Biochemist: The target is the FAD-binding FR-type domain of the Escherichia coli carnitine monooxygenase reductase subunit.

Target sequence: YQMFEVQVSQVEPLTEQVKRFTLVATDGKPLPAFTGGSHVIVQMSDGDNQYSNAYSLLSSPHDTSCYQIAVRLEENSRGGSRFLHQQVKVGDRLTISTPNNLFALI

Starting nanobody: DVQLVESGGGLVQPGGSLRLSCAASGFTFRFGTMGWFRQAPGKEREFIGAILLRFGKPYYAVSEKGRFTISRDNSKNTLYLQMNSLRPEDTAVYYCAASDYFVDNGPAFLYAYWGQGTLVTVSS

Backbone model:
């Protein structure tokens, strides 16, 4: 996986436990293209802890202006999903992988 | 060098129980997550569950929740998998895995370190 930086452009609560994050390129250019069923690795740090999670890309693969991920927070989570829900705001930068599709159909 | 060594596998009858152990060496407090996976013949590795090492609380895949319990002994640097009410479909090679990151959604490719596996056979 190749890692690069993106910026959070929107954070939308979908349910009490699920937020949708919209991610854009930091330079205003198109993001790397992907296929349906792709995911990205999101790496995060709070200074003391390092987090790494994979999230499915939910946006249209035909729209390279953004990626969207849905992040579910379990009540007792202490991992990266809690960090995304509690610490990450619009304007923050995240390090993510290029899209990968481990489950691509033949 | 990081090494993970599984033990405790074997033949067990349906309805039986086994406790697997994973002895970890070559790391101190760098591992963010330790977990268990299994692989049945001809299938992909399946996530069972993991512990975020700093917090000590396990989490599990949705399937088989309640039959399997993950715990650890920090003094022995050992992760455990207690498996109860075993069924023939639980027959697999069971792997211990670790990541330098806190991982809370379980895909195998997020884990950098793997044991050799221990075979569990559930058969009458």
């Amino acid at each position: 996986y190749q890692m690069f930086e993106v910026q959070v452009s929107q954070v939308e609560p979908l349910t009490e436990q699920v937020k949708r994050f919209t991610l854009v390129a930091t330079d205003g250019k198109p993001l790397p293209a992907f296929t349906g069923g792709s995911h990205v690795i999101v790496q995060m740090s709070d200074g003391d802890n390092q987090y790494s999670n994979a999230y499915s890309l939910l946006s249209s693969p035909h729209d390279t202006s953004c990626y969207q991920i849905a992040v579910r927070l379990e009540e007792n989570s202490r991992g990266g999903s809690r960090f995304l829900h509690q610490q990450v705001k619009v304007g923050d930068r995240l390090t993510i992988s290029t899209p990968n599709n481990l489950f691509a159909l033949i | 060098d990081v090494q993970l060594v599984e033990s405790g596998g074997g033949l067990v009858q349906p309805g039986g129980s086994l406790r697997l152990s994973c002895a970890a060496s070559g790391f101190t407090f760098r591992f963010g997550t330790m977990g268990w996976f299994r692989q049945a013949p001809g299938k992909e590795r399946e996530f069972i569950g993991a512990i975020l090492l700093r917090f000590g609380k396990p989490y599990y895949a949705v399937s088989e929740k309640g039959r399997f319990t993950i715990s650890r002994d920090n003094s022995k640097n050992t992760l455990y998998l207690q498996m109860n009410s075993l069924r023939p479909e639980d027959t697999a090679v069971y792997y211990c895995a670790a990541s330098d990151y806190f991982v809370d959604n379980g895909p195998a490719f997020l884990y950098a370190y793997w044991g050799q596996g221990t075979l569990v056979t559930v058969s009458s």

Structural biologist: All structures and binding outcomes here are computed predictions, not measurements.

Biochemist: Is Asn105Ser, in the binder's CDR3, affinity-enhancing, affinity-reducing or neutral?

Structural biologist: Affinity-reducing, as predicted. Neither version docks reliably, so contacts can't explain why. The starting nanobody remains the parent sequence, on which the next mutation is made.

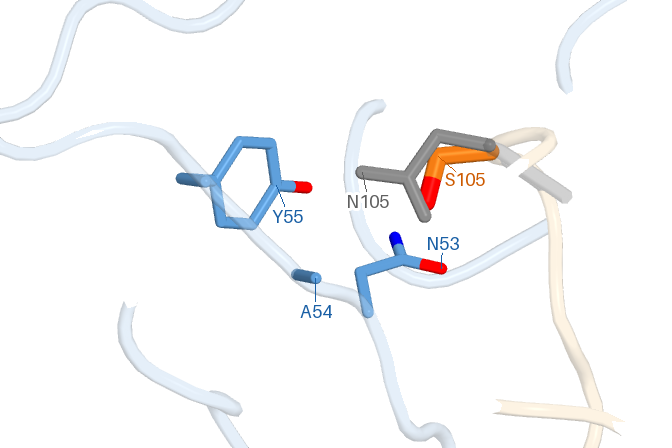
Asn105Ser, with the old side chain gray, the new one orange, and target Asn53, Ala54 and Tyr55 blue. In every panel, a dashed line is a polar contact in that particular model; only those that persist from model to model count as bonds in the text.

Biochemist: If Lys57His were made in CDR2, would binding suffer?

Structural biologist: Yes, predicted binding suffers. A flexible, positive side chain becomes a mostly neutral ring, but with no trustworthy placement, I can't name a lost interaction. Lys57 stays.

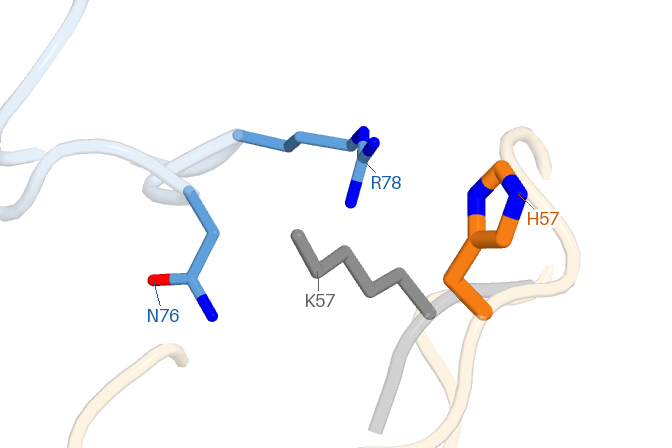
Lys57His, shown with target Asn76 and Arg78.

Biochemist: Phe102Gln in CDR3: keep or toss?

Structural biologist: Toss; modelled binding worsens. An aromatic ring gives way to a polar amide, and the binding geometry remains uncertain.

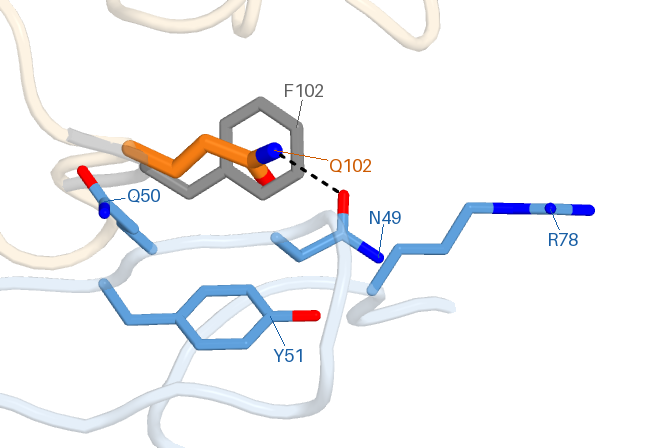
Phe102Gln, with target Asn49, Gln50, Tyr51 and Arg78.

Biochemist: How would you classify Arg54Ser in CDR2?

Structural biologist: Predicted to reduce affinity, so Arg54 stays. Serine gives up both charge and reach, though neither complex is defined well enough to show whether that matters.

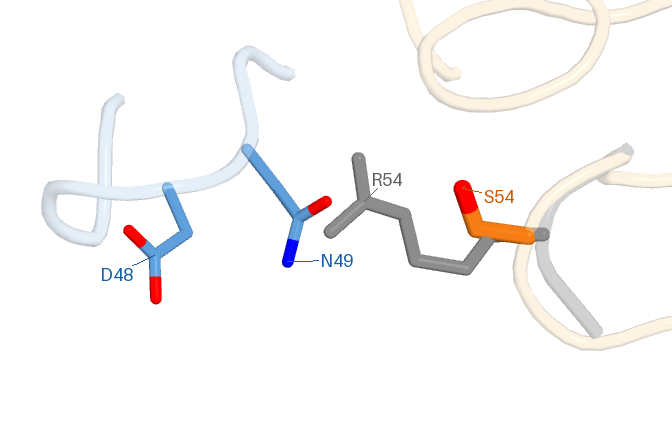
Arg54Ser, with target Asp48 and Asn49.

Biochemist: Would binding suffer with Arg54Trp instead?

Structural biologist: Yes, it is expected to. A large aromatic ring doesn't settle the docking either, and the parent sequence is unchanged.

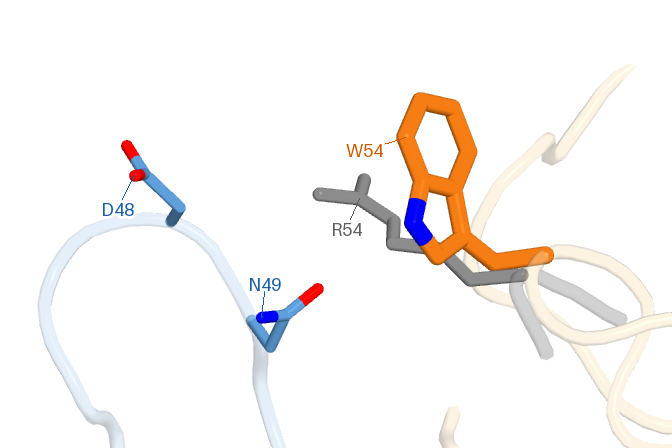
Arg54Trp, with target Asp48 and Asn49.

Biochemist: And Arg54Leu: keep or toss?

Structural biologist: Toss; computed binding worsens, again without a dependable complex. Small, aromatic and aliphatic replacements all lose, which hints that arginine's charge or long polar reach is useful.

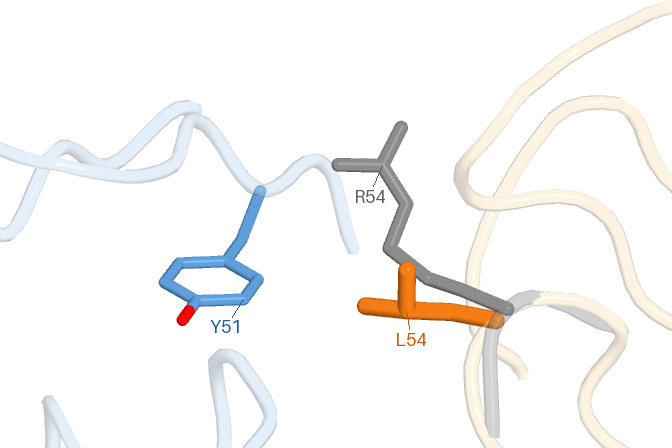
Arg54Leu, with the old binder laid onto the new pose and target Tyr51 drawn.

Biochemist: Which class does Phe102Ile fall into?

Structural biologist: Affinity-enhancing in the prediction, and it becomes the parent sequence. The previously uncertain complex now takes a clear shape. The binder's Ile102 rests against target Asn49 and Tyr51, while its backbone hydrogen-bonds to the backbone of target Gln50 and Ser52. This resembles pairing between beta strands. Isoleucine branches at its beta carbon and favors an extended backbone, which may be why it succeeds where phenylalanine and glutamine don't.

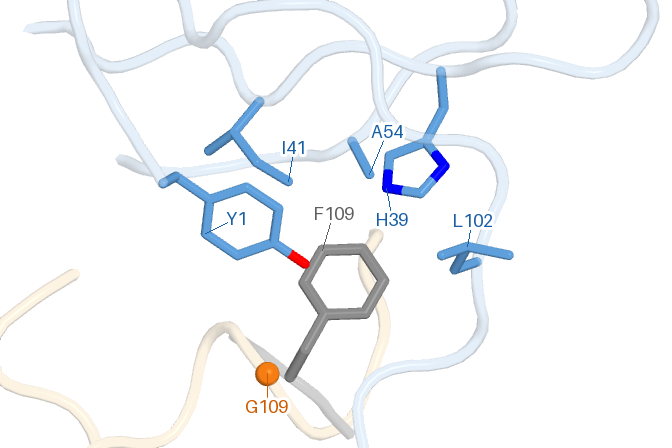
Phe102Ile, with target Asn49, Gln50 and Tyr51.

Biochemist: Wait: in the order of the rounds, the CDR3 mutation Phe109Gly comes just before that one and is made on the starting nanobody. Would binding suffer there?

Structural biologist: Yes, predicted binding suffers, so it isn't carried forward. Glycine removes the ring and loosens the backbone, but uncertain docking leaves the cause open. The Phe102Ile variant therefore still has Phe109.

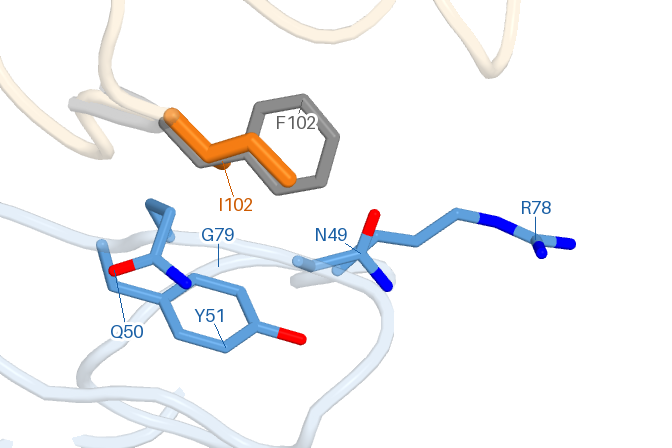
Phe102Ile, with target Asn49, Gln50, Tyr51, Arg78 and Gly79.

Biochemist: Tyr101Phe + Asp104Glu + Asn105Gln + Phe109Glu, all in CDR3: keep or toss?

Structural biologist: Keep; predicted binding improves. Phe101 lies against target Gln43, Gln50, Tyr51 and Ser52, just as tyrosine does. Asp104 hydrogen-bonds to target Asn53, Gly80 and Ser81, whereas the longer Glu104 bonds to target Ser77 and the backbone of Arg78 and Gly79.

Asn105 only grazes target Asn53 and Ala54, but Gln105 sits against both and hydrogen-bonds to the Ala54 backbone. Glu109 keeps phenylalanine's contacts with target His39 and Ile41, loses those with target Ala54 and Leu102, and adds a hydrogen bond to His39. The binder's Leu110 also meets target Ser52. Better polar matching may explain the gain, but no single mutation can take the credit.

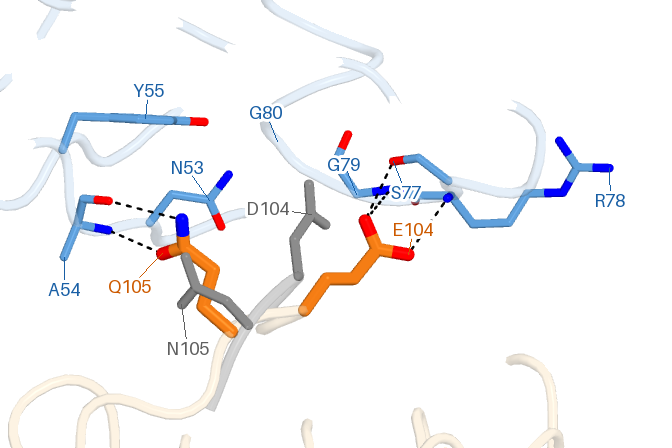
Asp104Glu + Asn105Gln, with target Asn53 to Tyr55 and Ser77 to Gly80.

Biochemist: Does Pro107Tyr in CDR3 enhance affinity, reduce it or leave it alone?

Structural biologist: It enhances computed affinity and joins the parent sequence. Proline makes no lasting target contact, while tyrosine reaches target Ala54 and Leu105. Covering these nonpolar side chains plausibly helps, as might lifting proline's constraint on the loop.

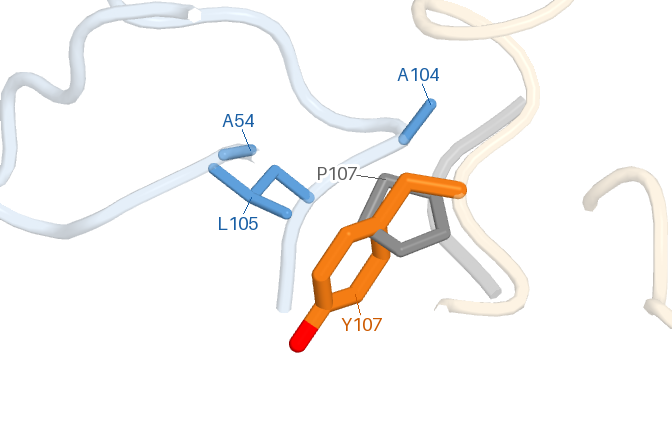
Pro107Tyr, with target Ala54, Ala104 and Leu105.

Biochemist: If Val103Leu were made in CDR3, would binding suffer?

Structural biologist: No, modelled binding actually improves, so we carry it forward. Valine only brushes target Ser52, and the longer leucine settles against it. Next door, the binder's Glu104 leaves target Arg78 and fits less closely against Ser77, but gains hydrogen bonds to Asn53 and the backbone of Gly80 and Ser81. Those last two begin a target helix, where free backbone NH groups typically welcome a carboxylate, so part of the benefit may be indirect.

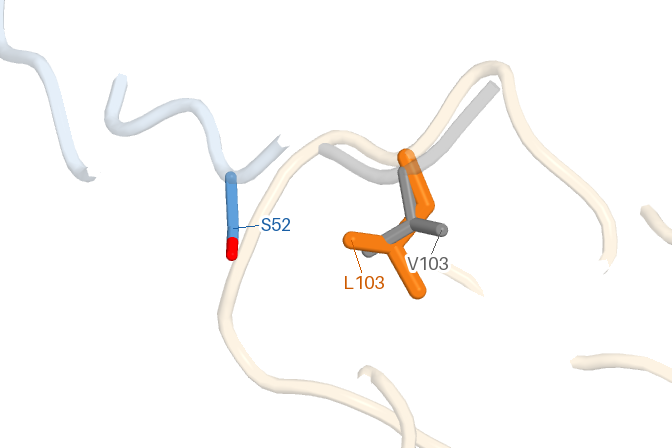
Val103Leu, with target Ser52.

Biochemist: Glu104Tyr: keep or toss?

Structural biologist: Toss; predicted binding worsens sharply. Glutamate hydrogen-bonds to target Asn53, Ser77, Gly80 and Ser81 and lies against Gly79. With tyrosine, the binder no longer has a reliable placement. A bulky, uncharged ring probably can't substitute in that polar nook.

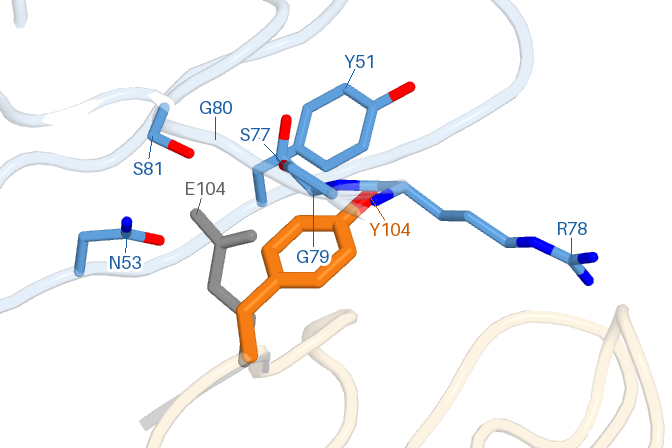
Glu104Tyr laid onto the earlier design's pose, with target Tyr51, Asn53 and Ser77 to Ser81.

Biochemist: How do you classify Leu110Thr in CDR3?

Structural biologist: Affinity-reducing in the model, so Leu110 stays. Both residues touch target Ile41, but the smaller, more polar threonine may cover it less well. The binder's Glu109 also loses a hydrogen bond to target Asn100, although Glu104 gains packing against target Asn53.

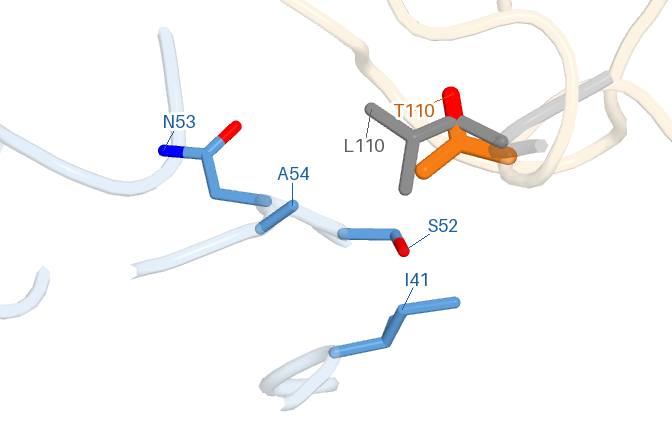
Leu110Thr, with target Ile41 and Ser52 to Ala54.

Biochemist: Would Leu103Lys hurt binding?

Structural biologist: Yes, predicted binding suffers badly, and we retain leucine. Lysine trades packing against target Ser52 for a hydrogen bond to it. The binder's Glu104 and Gln105 gain contacts with target Gly79 and Ala54, but its Glu109 loses target Ile41 and Asn100. The new hydrogen bond may not repay the cost of partly burying a charge where valine and leucine are tolerated.

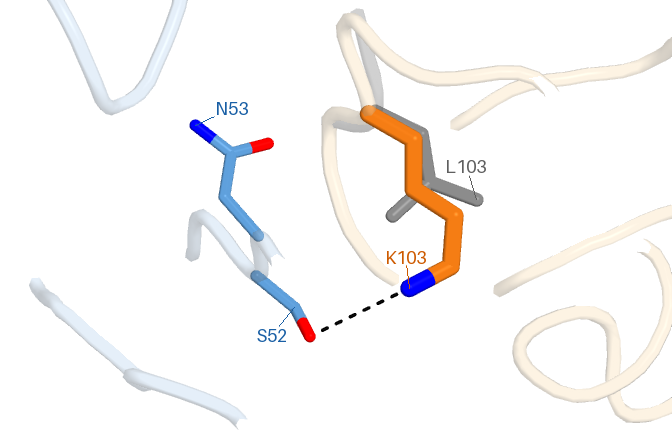
Leu103Lys, with target Ser52 and Asn53.

Biochemist: Ile102Val: keep or toss?

Structural biologist: Either; computed binding is about the same, so the parent sequence keeps isoleucine. Valine preserves the contacts with target Asn49 and Tyr51 and the backbone pairing with Gln50 and Ser52. That fits the idea that beta branching matters more than the extra carbon.

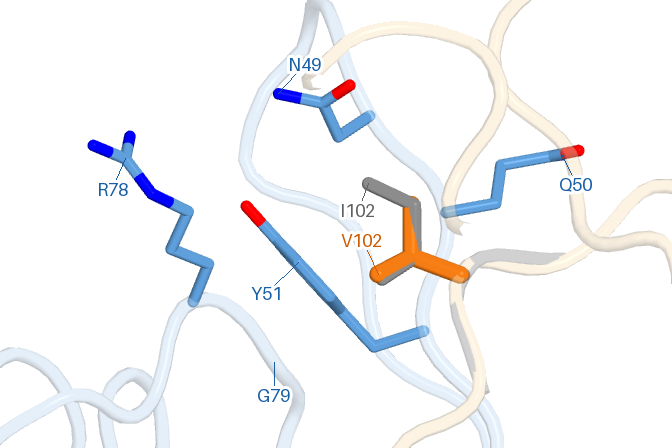
Ile102Val, with target Asn49 to Tyr51, Arg78 and Gly79.

Biochemist: Is Gln105Thr enhancing, reducing or neutral?

Structural biologist: Strongly affinity-reducing, by prediction, so Gln105 stays. Threonine hydrogen-bonds to target Asn53 but lacks glutamine's bond to the target's Ala54 backbone, and the binder's Glu104 loses its own bond to Asn53. Reach seems important, consistent with serine losing to asparagine in the first round.

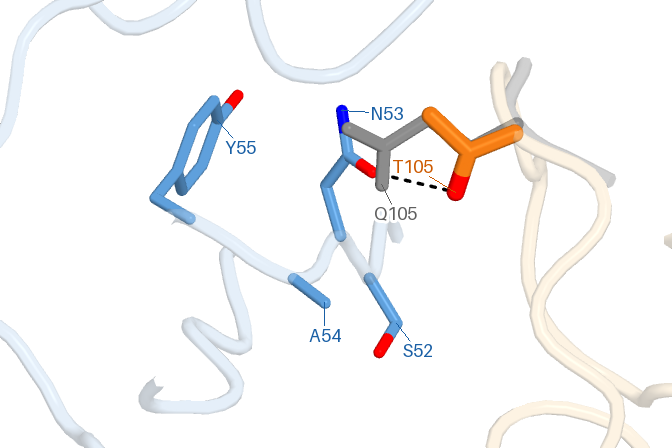
Gln105Thr, with target Ser52 to Tyr55.

Biochemist: If Glu104Ser were made, would binding suffer?

Structural biologist: Yes, expected binding drops, and glutamate stays. Serine merely skims target Asn53, losing the hydrogen bonds there and to Ser77, Gly80 and Ser81. The binder's Glu109 picks up target Phe103, evidently without compensating. Serine probably lacks the necessary length and charge, though it avoids tyrosine's bulk.

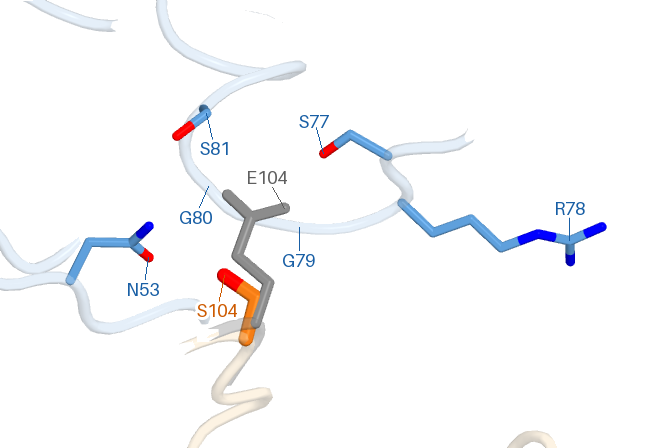
Glu104Ser, with target Asn53 and Ser77 to Ser81.

Biochemist: Phe29Ser + Arg54Lys + Phe55Ser + Tyr111Phe: keep or toss?

Structural biologist: Either; predicted binding hardly changes, and the parent sequence stands. Binder positions 29 in CDR1 and 111 in CDR3 have no persistent target contact before or after. In CDR2, Lys54 keeps arginine's hydrogen bond to target Asn49, loses the packing there and adds a bond to the Asp48 backbone. Ser55 gives up phenylalanine's contact with target Arg78, while the binder's Glu104 and Leu110 gain packing against target Asn53 and Ser52. These effects could be small or could cancel.

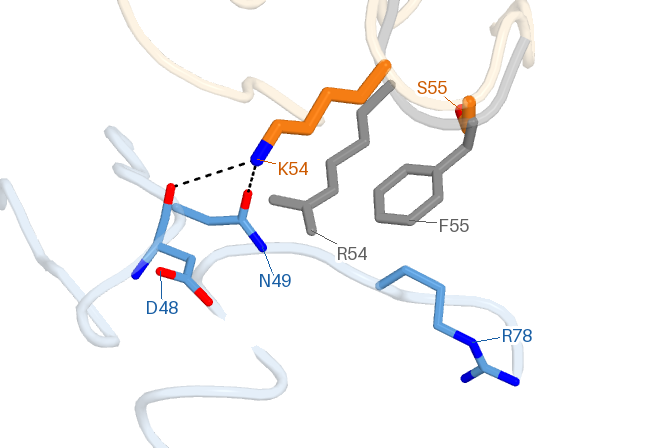
Arg54Lys + Phe55Ser, with target Asp48, Asn49 and Arg78.

Biochemist: Which design is best overall?

Structural biologist: The one carrying Tyr101Phe + Phe102Ile + Val103Leu + Asp104Glu + Asn105Gln + Pro107Tyr + Phe109Glu. It is predicted to bind far better than the start, with a confidently modelled interface.

Final sequence: DVQLVESGGGLVQPGGSLRLSCAASGFTFRFGTMGWFRQAPGKEREFIGAILLRFGKPYYAVSEKGRFTISRDNSKNTLYLQMNSLRPEDTAVYYCAASDFILEQGYAELYAYWGQGTLVTVSS

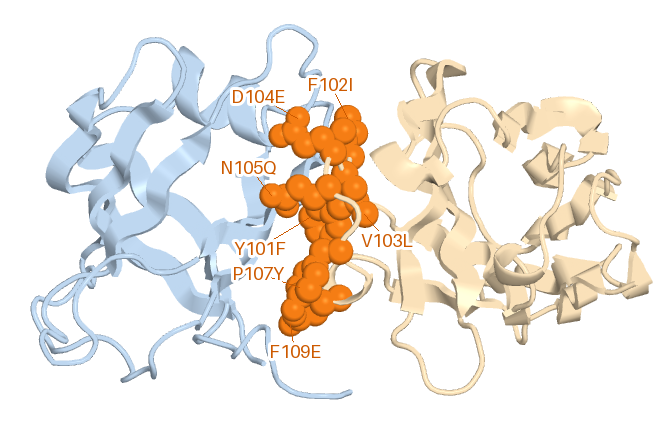
The final complex, with the target pale blue, the binder pale orange and side chains that differ from the start as orange spheres.

Biochemist: What does this target want from a binder?

Structural biologist: The predictions favor a CDR3 that pairs with the target's backbone at Gln50 and Ser52, with isoleucine or valine at binder position 102 and leucine at 103. They favor Glu104 reaching the target's Ser77 to Ser81 segment and Gln105 reaching its Ala54 backbone. Around these, Tyr107 and Leu110 cover target Ala54 and Ile41. Phe101 adds aromatic packing and Glu109 bonds to target His39 and Asn100, though neither mutation is tested alone. In CDR2, a long, positive residue at 54 appears to suit target Asn49.

Above all, the predictions argue against tyrosine at binder position 104, lysine at 103 and threonine at 105, and less strongly against small polar replacements at 104 and 110.